# Antibody mutations against the transcription repressor TEM1

The surface covered by the antibody combines helices, short strands and neighbouring loops of TEM1, an AP2/ERF and B3 domain-containing transcription repressor from plants. The target sequence may represent just one domain of the protein.

Target: SSSVVLDSENGVETESRKLPSSKYKGVVPQPNGRWGAQIYEKHQRVWLGTFNEEEEAASSYDIAVRRFRGRDAVTNFKSQVDGNDAESAFLDAHSKAEIVDMLRKHTYADEFEQSRRKFVNG

Starting antibody Fv: VH: QVQLVQSGSELKKPGASVKVSCKASGYTFTSYGMHWVRQAPGQGLEWMGWINTYTGIPTYADDFKGRFVFSLDTSVSTAYLQISSLKAEDTAVYYCARGGQRNSYFYYWGQGTLVTVSS VL: DIVMTQSPLSLPVTPGEPASISCKSSQSLLQLNPQFTPLAWYLQKPGQSPQLLIYWASKRQSGVPDRFSGSGSGTDFTLKISRVEAEDVGVYYCKQNKNGNAFGQGTKLEIK

Folding the sequences together gives this model.
């Protein structure tokens, strides 16, 4: 069908280019309602994973940017507990690669909560 | 406006097959996944799985791996649920439901299709 | 697999009185940002398809009266109706969408 005729003879990713862009930093659309998250370091893209919800992808970026660029990083959402160091301490206790791995594997929330329970208890 | 219109009720014998359709309108069909939900008479809602309408790849909940097949015809914006080797316990209303583009909540539902399996 | 358990399963209520429905998940529904907790509530009125009431545990869907409120985190969630009206009868379902989707068993709300 002519609906797949591209602006050149080569096939092109027209469907992905027509996907709605995100209002959140570091978030890119994926097909069928999914969202990717990414951050740049030294002009190289670091992929943070693919998420079912735009806000989850945006939250993934926020965690990454805090680890990569420090406590004053510009994030998509304000922290619910400004000045609380528990998450900052957790981020500082892990390498950039470890944090990215947790985000990509969707284990970050559980690992941080486990750390937070130990912090509160003692 | 978004609409999901399902095919009419079906009366089948054990061992037969049935194919329920869910025709979508009012949005870009391939931009949103399609989910299927079962409700046996007098019972609660059961999520059966979903199909990625862009790739055509289905995902089934554990209890629905086997006789249940999701498929699509994107040229007519329609999703299908096929059930083979029907059993009496398959008697239920089957709903299609669309997730959101930016979240995974079932904002739009079809009207339901009653499938009755009896001897 | 995450199992959602609702209580009570049957809830007779006098019009004008409050109602409260509990939903517990077998696993934590924690997210990277807790304000986006993957928990929703649906209402199925008699003879109708389900309709979305609450998402993100506490965010009301457009058009839903403010007498409905959702709360909770982790594994324990609650839907409250501050003053039950006749139009609120039906079966209420919680649903998680952290890993796949799973509904609770439903709570049938009736006017007594």

All structures and outcomes here came from computation, and no affinity was measured. Each round mutated the best design so far, called the parent, and was compared with it. Numbering runs sequentially along each chain.

## Round 1: heavy-chain T53I + Y105F

Predicted binding was weaker with heavy-chain T53I + Y105F. These mutations removed hydroxyl groups from CDR-H2 and CDR-H3, but neither the starting design nor the mutant docked reliably, so contacts could not explain the drop.

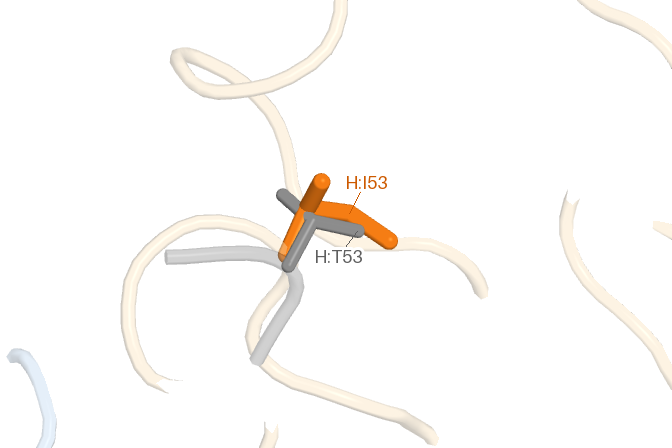
Heavy-chain T53I, with the old binder overlaid on the new pose, the old side chain gray and the new orange; target residues, blue elsewhere, are too distant to appear. Only one of the repeated predictions is pictured each time, with dashes for its possible hydrogen bonds; only those that persist from model to model count as bonds in the text.

## Round 2: heavy-chain S104N + Y105H, light-chain L32R

Heavy-chain S104N + Y105H with light-chain L32R weakened predicted binding. Two CDR-H3 side chains changed, and a hydrophobic CDR-L1 residue became charged. The pose remained uncertain, and the starting design stayed the parent.

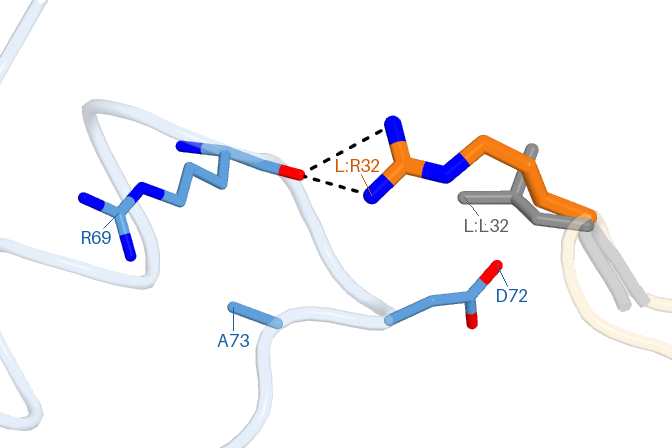
Light-chain L32R near target R69, D72 and A73, with the old binder overlaid on the new pose.

## Round 3: heavy-chain Y32F, light-chain F36L

Combining heavy-chain Y32F and light-chain F36L gave weaker predicted binding. CDR-H1 lost a hydroxyl and CDR-L1 an aromatic ring, again without a trustworthy pose to interpret.

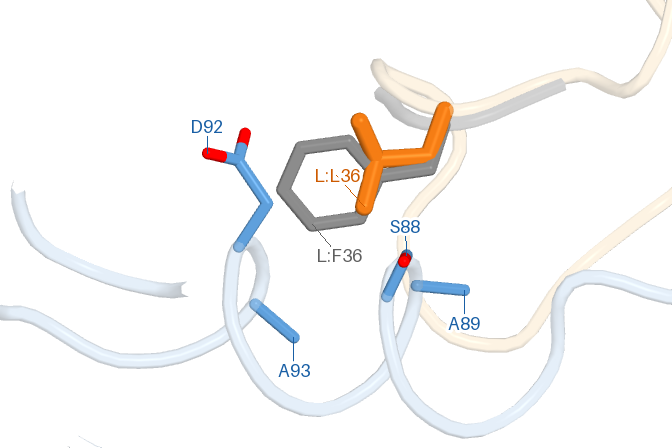
Light-chain F36L near target S88, A89, D92 and A93, with the old binder overlaid on the new pose.

## Round 4: light-chain Q31G

Light-chain Q31G strengthened predicted binding and became the parent. A defined pose emerged, in which the glycine only grazed target A109 while its neighbour, light-chain L32, nestled against target S59, S60, I63, L103 and Y108. Glycine's small size and flexible backbone may have let CDR-L1 seat that leucine against the helices.

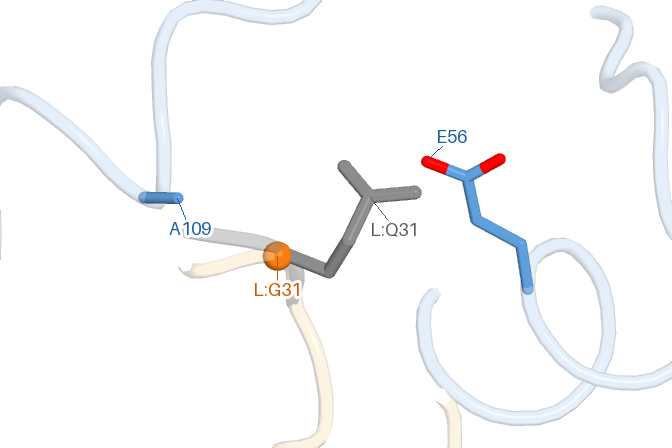
Light-chain Q31G with target E56 and A109.

## Round 5: light-chain G31A + L32Q

Predicted binding was far weaker after light-chain G31A + L32Q. The model could no longer place the antibody reliably. Polar glutamine probably suited the leucine's largely hydrophobic patch poorly, though alanine may also have constrained the loop.

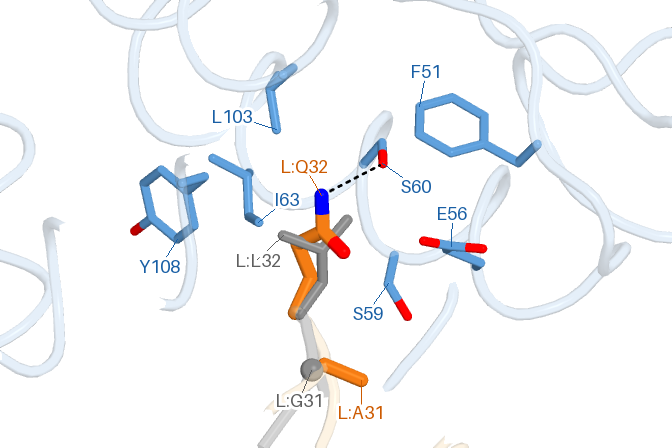
Light-chain G31A + L32Q with target residues including I63, L103 and Y108.

## Round 6: heavy-chain Y105R

Heavy-chain Y105R left predicted binding about the same and was not kept. The CDR-H3 tyrosine had rested against target E53 and hydrogen-bonded to it, whereas arginine found no lasting partner. Heavy-chain Q101 also left target P20. Why these losses cost so little was unclear.

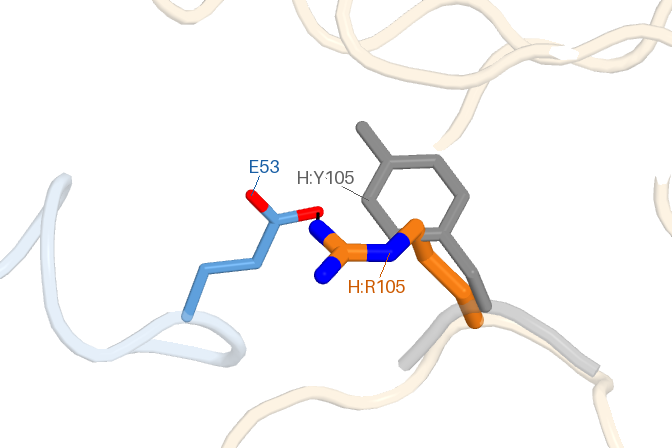
Heavy-chain Y105R with target E53.

## Round 7: heavy-chain N52D + Y54G

With heavy-chain N52D + Y54G, predicted binding was stronger, and both CDR-H2 mutations were carried forward. Aspartate lay against target N32, as asparagine had. Glycine gave up the tyrosine's hydrogen bond to target E15 and its packing against target E15 and P31. The pose shifted, separating heavy-chain Q101 from target P20 and heavy-chain Y105 from target E53. These losses did not explain the gain.

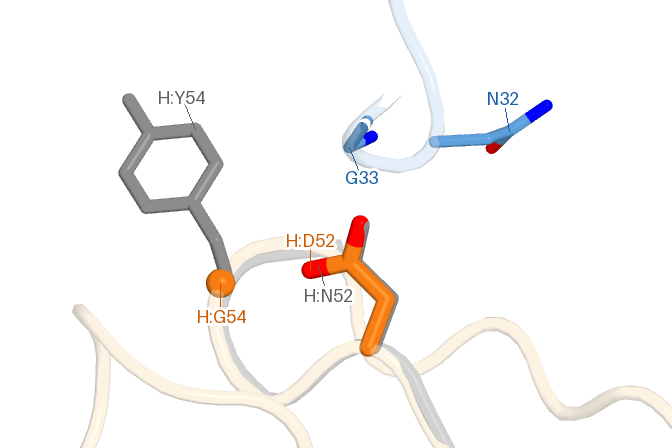
Heavy-chain N52D + Y54G near target N32 and G33, with the old binder overlaid on the new pose.

## Round 8: heavy-chain Y27K, light-chain N33Y

Heavy-chain Y27K plus light-chain N33Y made predicted binding much weaker. Heavy-chain position 27, in CDR-H1, had no persistent contact either way. In CDR-L1, asparagine had brushed target S59, F77 and Q80, while tyrosine leaned on S59 alone. The antibody moved, gaining heavy-chain hydrogen bonds to target N32 and G33, but light-chain L32 lost target L103. The bulky ring may have unseated that leucine.

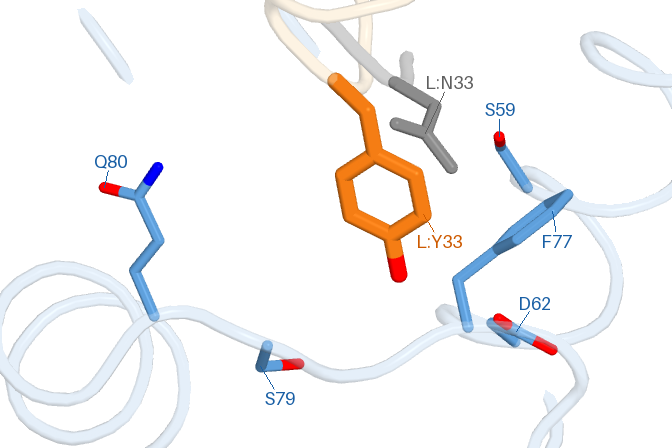
Light-chain N33Y with target residues including S59, F77 and Q80.

## Round 9: heavy-chain Y32F, light-chain G31Y

Weaker predicted binding followed heavy-chain Y32F with light-chain G31Y. The phenylalanine skimmed target N32, which the old tyrosine had not. The new light-chain tyrosine traded glycine's faint contact with target A109 for packing and a hydrogen bond at target E56. In the shifted pose, the heavy-chain backbone also hydrogen-bonded to target N32 and E54. Losing glycine may have outweighed these additions, although neither mutation was tested alone.

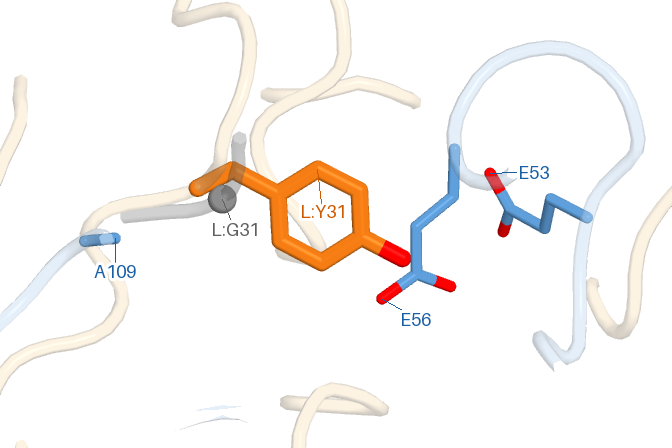
Light-chain G31Y with target E53, E56 and A109.

## Round 10: heavy-chain Y105R, light-chain Q61A

Heavy-chain Y105R paired with light-chain Q61A produced stronger predicted binding and a new parent. Tyrosine had lacked a stable contact in the old parent, but arginine formed salt bridges with target E53 and E55, complementing this acidic stretch. Light-chain position 61, in CDR-L2, made no lasting contact before or after.

As the pose adjusted, heavy-chain R102 left target E54 and hydrogen-bonded to the target Q30 backbone, while the light-chain L32 backbone hydrogen-bonded to target E56. The different outcome from round 6 could reflect Q61A, the altered CDR-H2, or both.

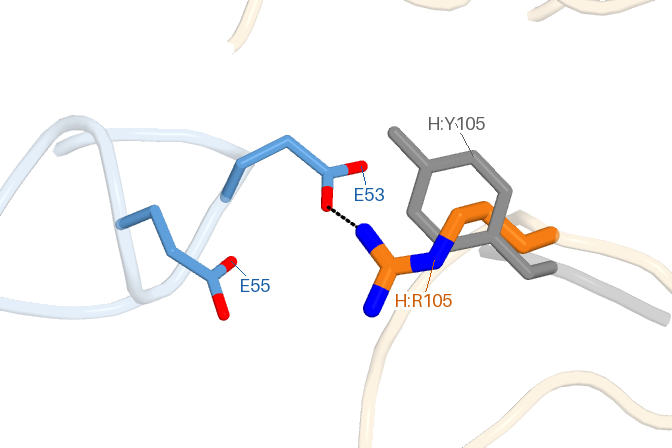
Heavy-chain Y105R with target E53 and E55.

## Round 11: heavy-chain Q101N

Heavy-chain Q101N made little difference to predicted binding and was set aside. The shorter CDR-H3 side chain lost glutamine's packing against target P20. The pose moved, breaking the heavy-chain R102 bond to target Q30 and the heavy-chain R105 bridge to target E55, with no evident compensation.

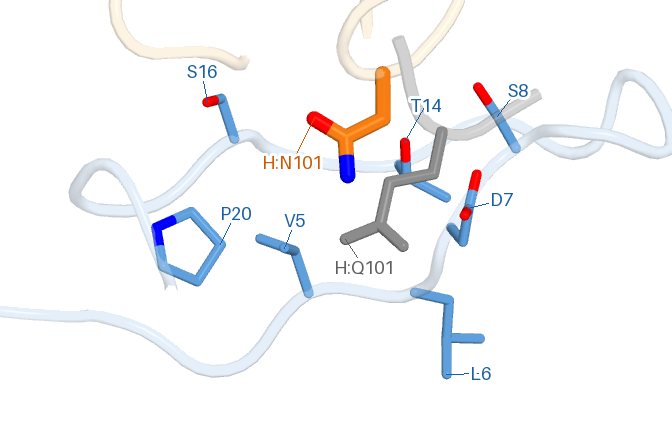
Heavy-chain Q101N with target residues including T14, S16 and P20.

## Round 12: heavy-chain S31P + G54Y + Q101N

Predicted binding grew stronger with heavy-chain S31P + G54Y + Q101N, which became the parent. Proline in CDR-H1 packed against target P20, and the restored CDR-H2 tyrosine against target K18 and P20. Neither position had held a steady contact in the previous parent. Asparagine replaced glutamine's packing at target P20 with glancing contacts to target P20, S21, W35 and E54. Since Q101N alone had changed little, the rings meeting the target proline offered a plausible explanation, though neither was isolated.

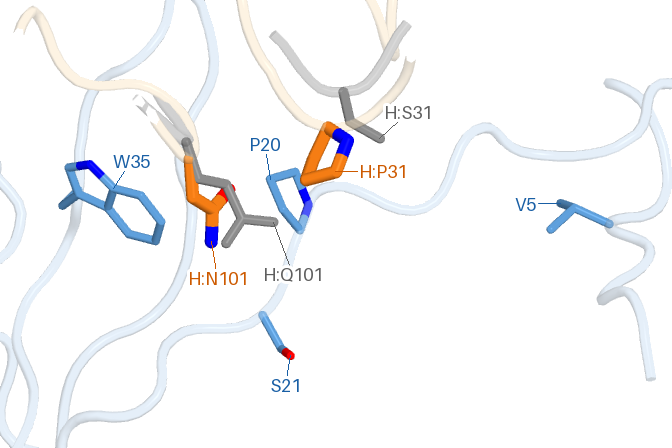
Heavy-chain S31P and Q101N with target V5, P20, S21 and W35.

## Round 13: heavy-chain T55E, light-chain L32I

Heavy-chain T55E with light-chain L32I left predicted binding weaker. In CDR-H2, a slight contact with target L19 gave way to slight contacts with target P31 and N32. Isoleucine retained target S59, S60, I63 and Y108, but lost leucine's packing against target E56 and L103 and its backbone hydrogen bond to E56. Light-chain N33 gained a hydrogen bond to target S59. Branching closer to the backbone may have spoiled the fit, though T55E could have contributed.

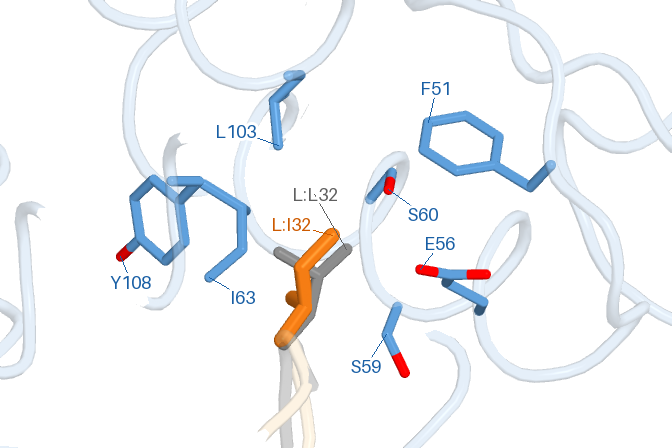
Light-chain L32I with target residues including E56, I63, L103 and Y108.

## Round 14: heavy-chain T53D, light-chain L30K

Predicted binding was essentially unchanged by heavy-chain T53D with light-chain L30K, so the parent stayed. Heavy-chain position 53 had no steady partner in either form. The CDR-L1 leucine had lain against target A109 and E113, whereas lysine sat near the similarly charged target R117. New packing between heavy-chain N101 and target W35 may have offset this.

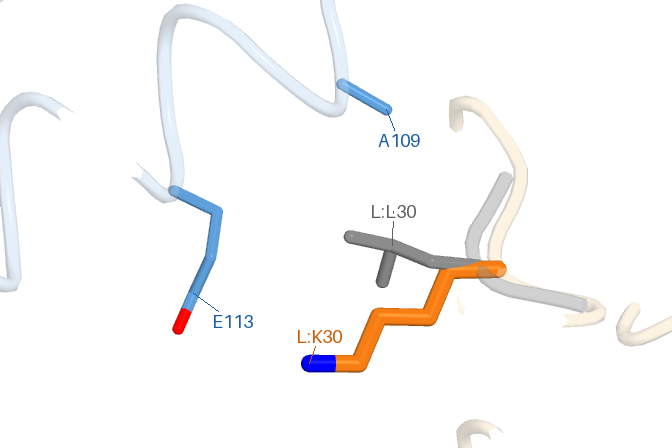
Light-chain L30K with target A109 and E113.

## Round 15: heavy-chain P31D, light-chain N97R

Heavy-chain P31D and light-chain N97R together weakened predicted binding. Aspartate exchanged proline's packing at target P20 for backbone hydrogen bonds with target N32 and G33. In CDR-L3, asparagine's hydrogen bond to target E53 gave way to arginine packing against and hydrogen-bonding to target N52. The shifted pose added further heavy-chain bonds to target N32, but heavy-chain Y54 and R102 lost target P20, and heavy-chain W50 lost target G33. The lost packing probably mattered more.

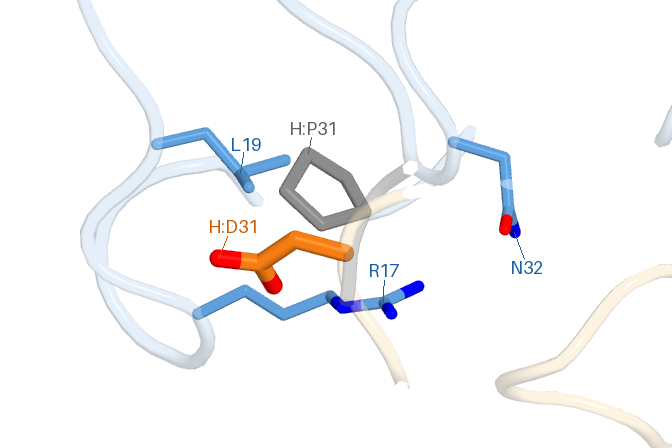
Heavy-chain P31D near target R17, L19 and N32, with the old binder overlaid on the new pose.

## The best design and what the predictions favor

The round 12 design was best overall, with a confidently modelled interface and far stronger predicted binding than the start. It carried heavy-chain S31P + N52D + Q101N + Y105R and light-chain Q31G + Q61A.

Final sequence: VH: QVQLVQSGSELKKPGASVKVSCKASGYTFTPYGMHWVRQAPGQGLEWMGWIDTYTGIPTYADDFKGRFVFSLDTSVSTAYLQISSLKAEDTAVYYCARGGNRNSRFYYWGQGTLVTVSS VL: DIVMTQSPLSLPVTPGEPASISCKSSQSLLGLNPQFTPLAWYLQKPGQSPQLLIYWASKRASGVPDRFSGSGSGTDFTLKISRVEAEDVGVYYCKQNKNGNAFGQGTKLEIK

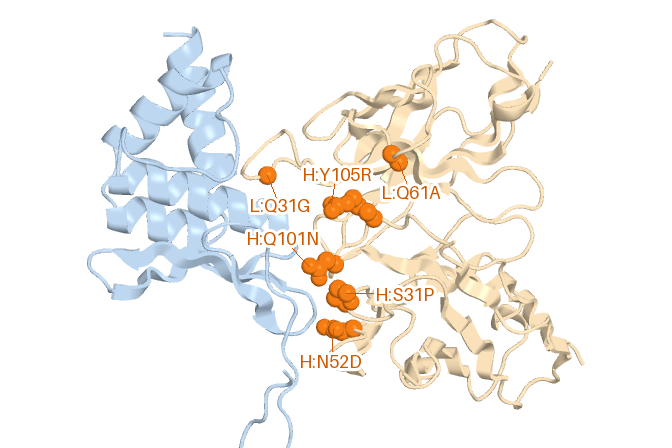
The final complex, with the target pale blue, the binder pale orange and side chains that differ from the start as orange spheres.

Along the target's helices, the predictions favor leucine at light-chain 32, against target I63, L103 and Y108, preceded by glycine at light-chain 31. Nonpolar light-chain L30, P34 and F36 extend this contact to target A109, Q80 and F77, respectively.

Around target P20, they favor the rings of heavy-chain P31 and Y54, joined by heavy-chain R102, which also reaches target W35 and the Q30 backbone. Heavy-chain W50 covers target G33.

At the acidic stretch, the model pairs positively charged heavy-chain R105 with target E55, which light-chain F36 and W56 also pack against. Light-chain N97 and the light-chain K98 backbone hydrogen-bond to target E53 and N52, respectively.

The predictions argue against replacing light-chain G31 or L32, adding bulk at light-chain 33, or trading packing for hydrogen bonds around target N32, although most of that evidence came from combined mutations.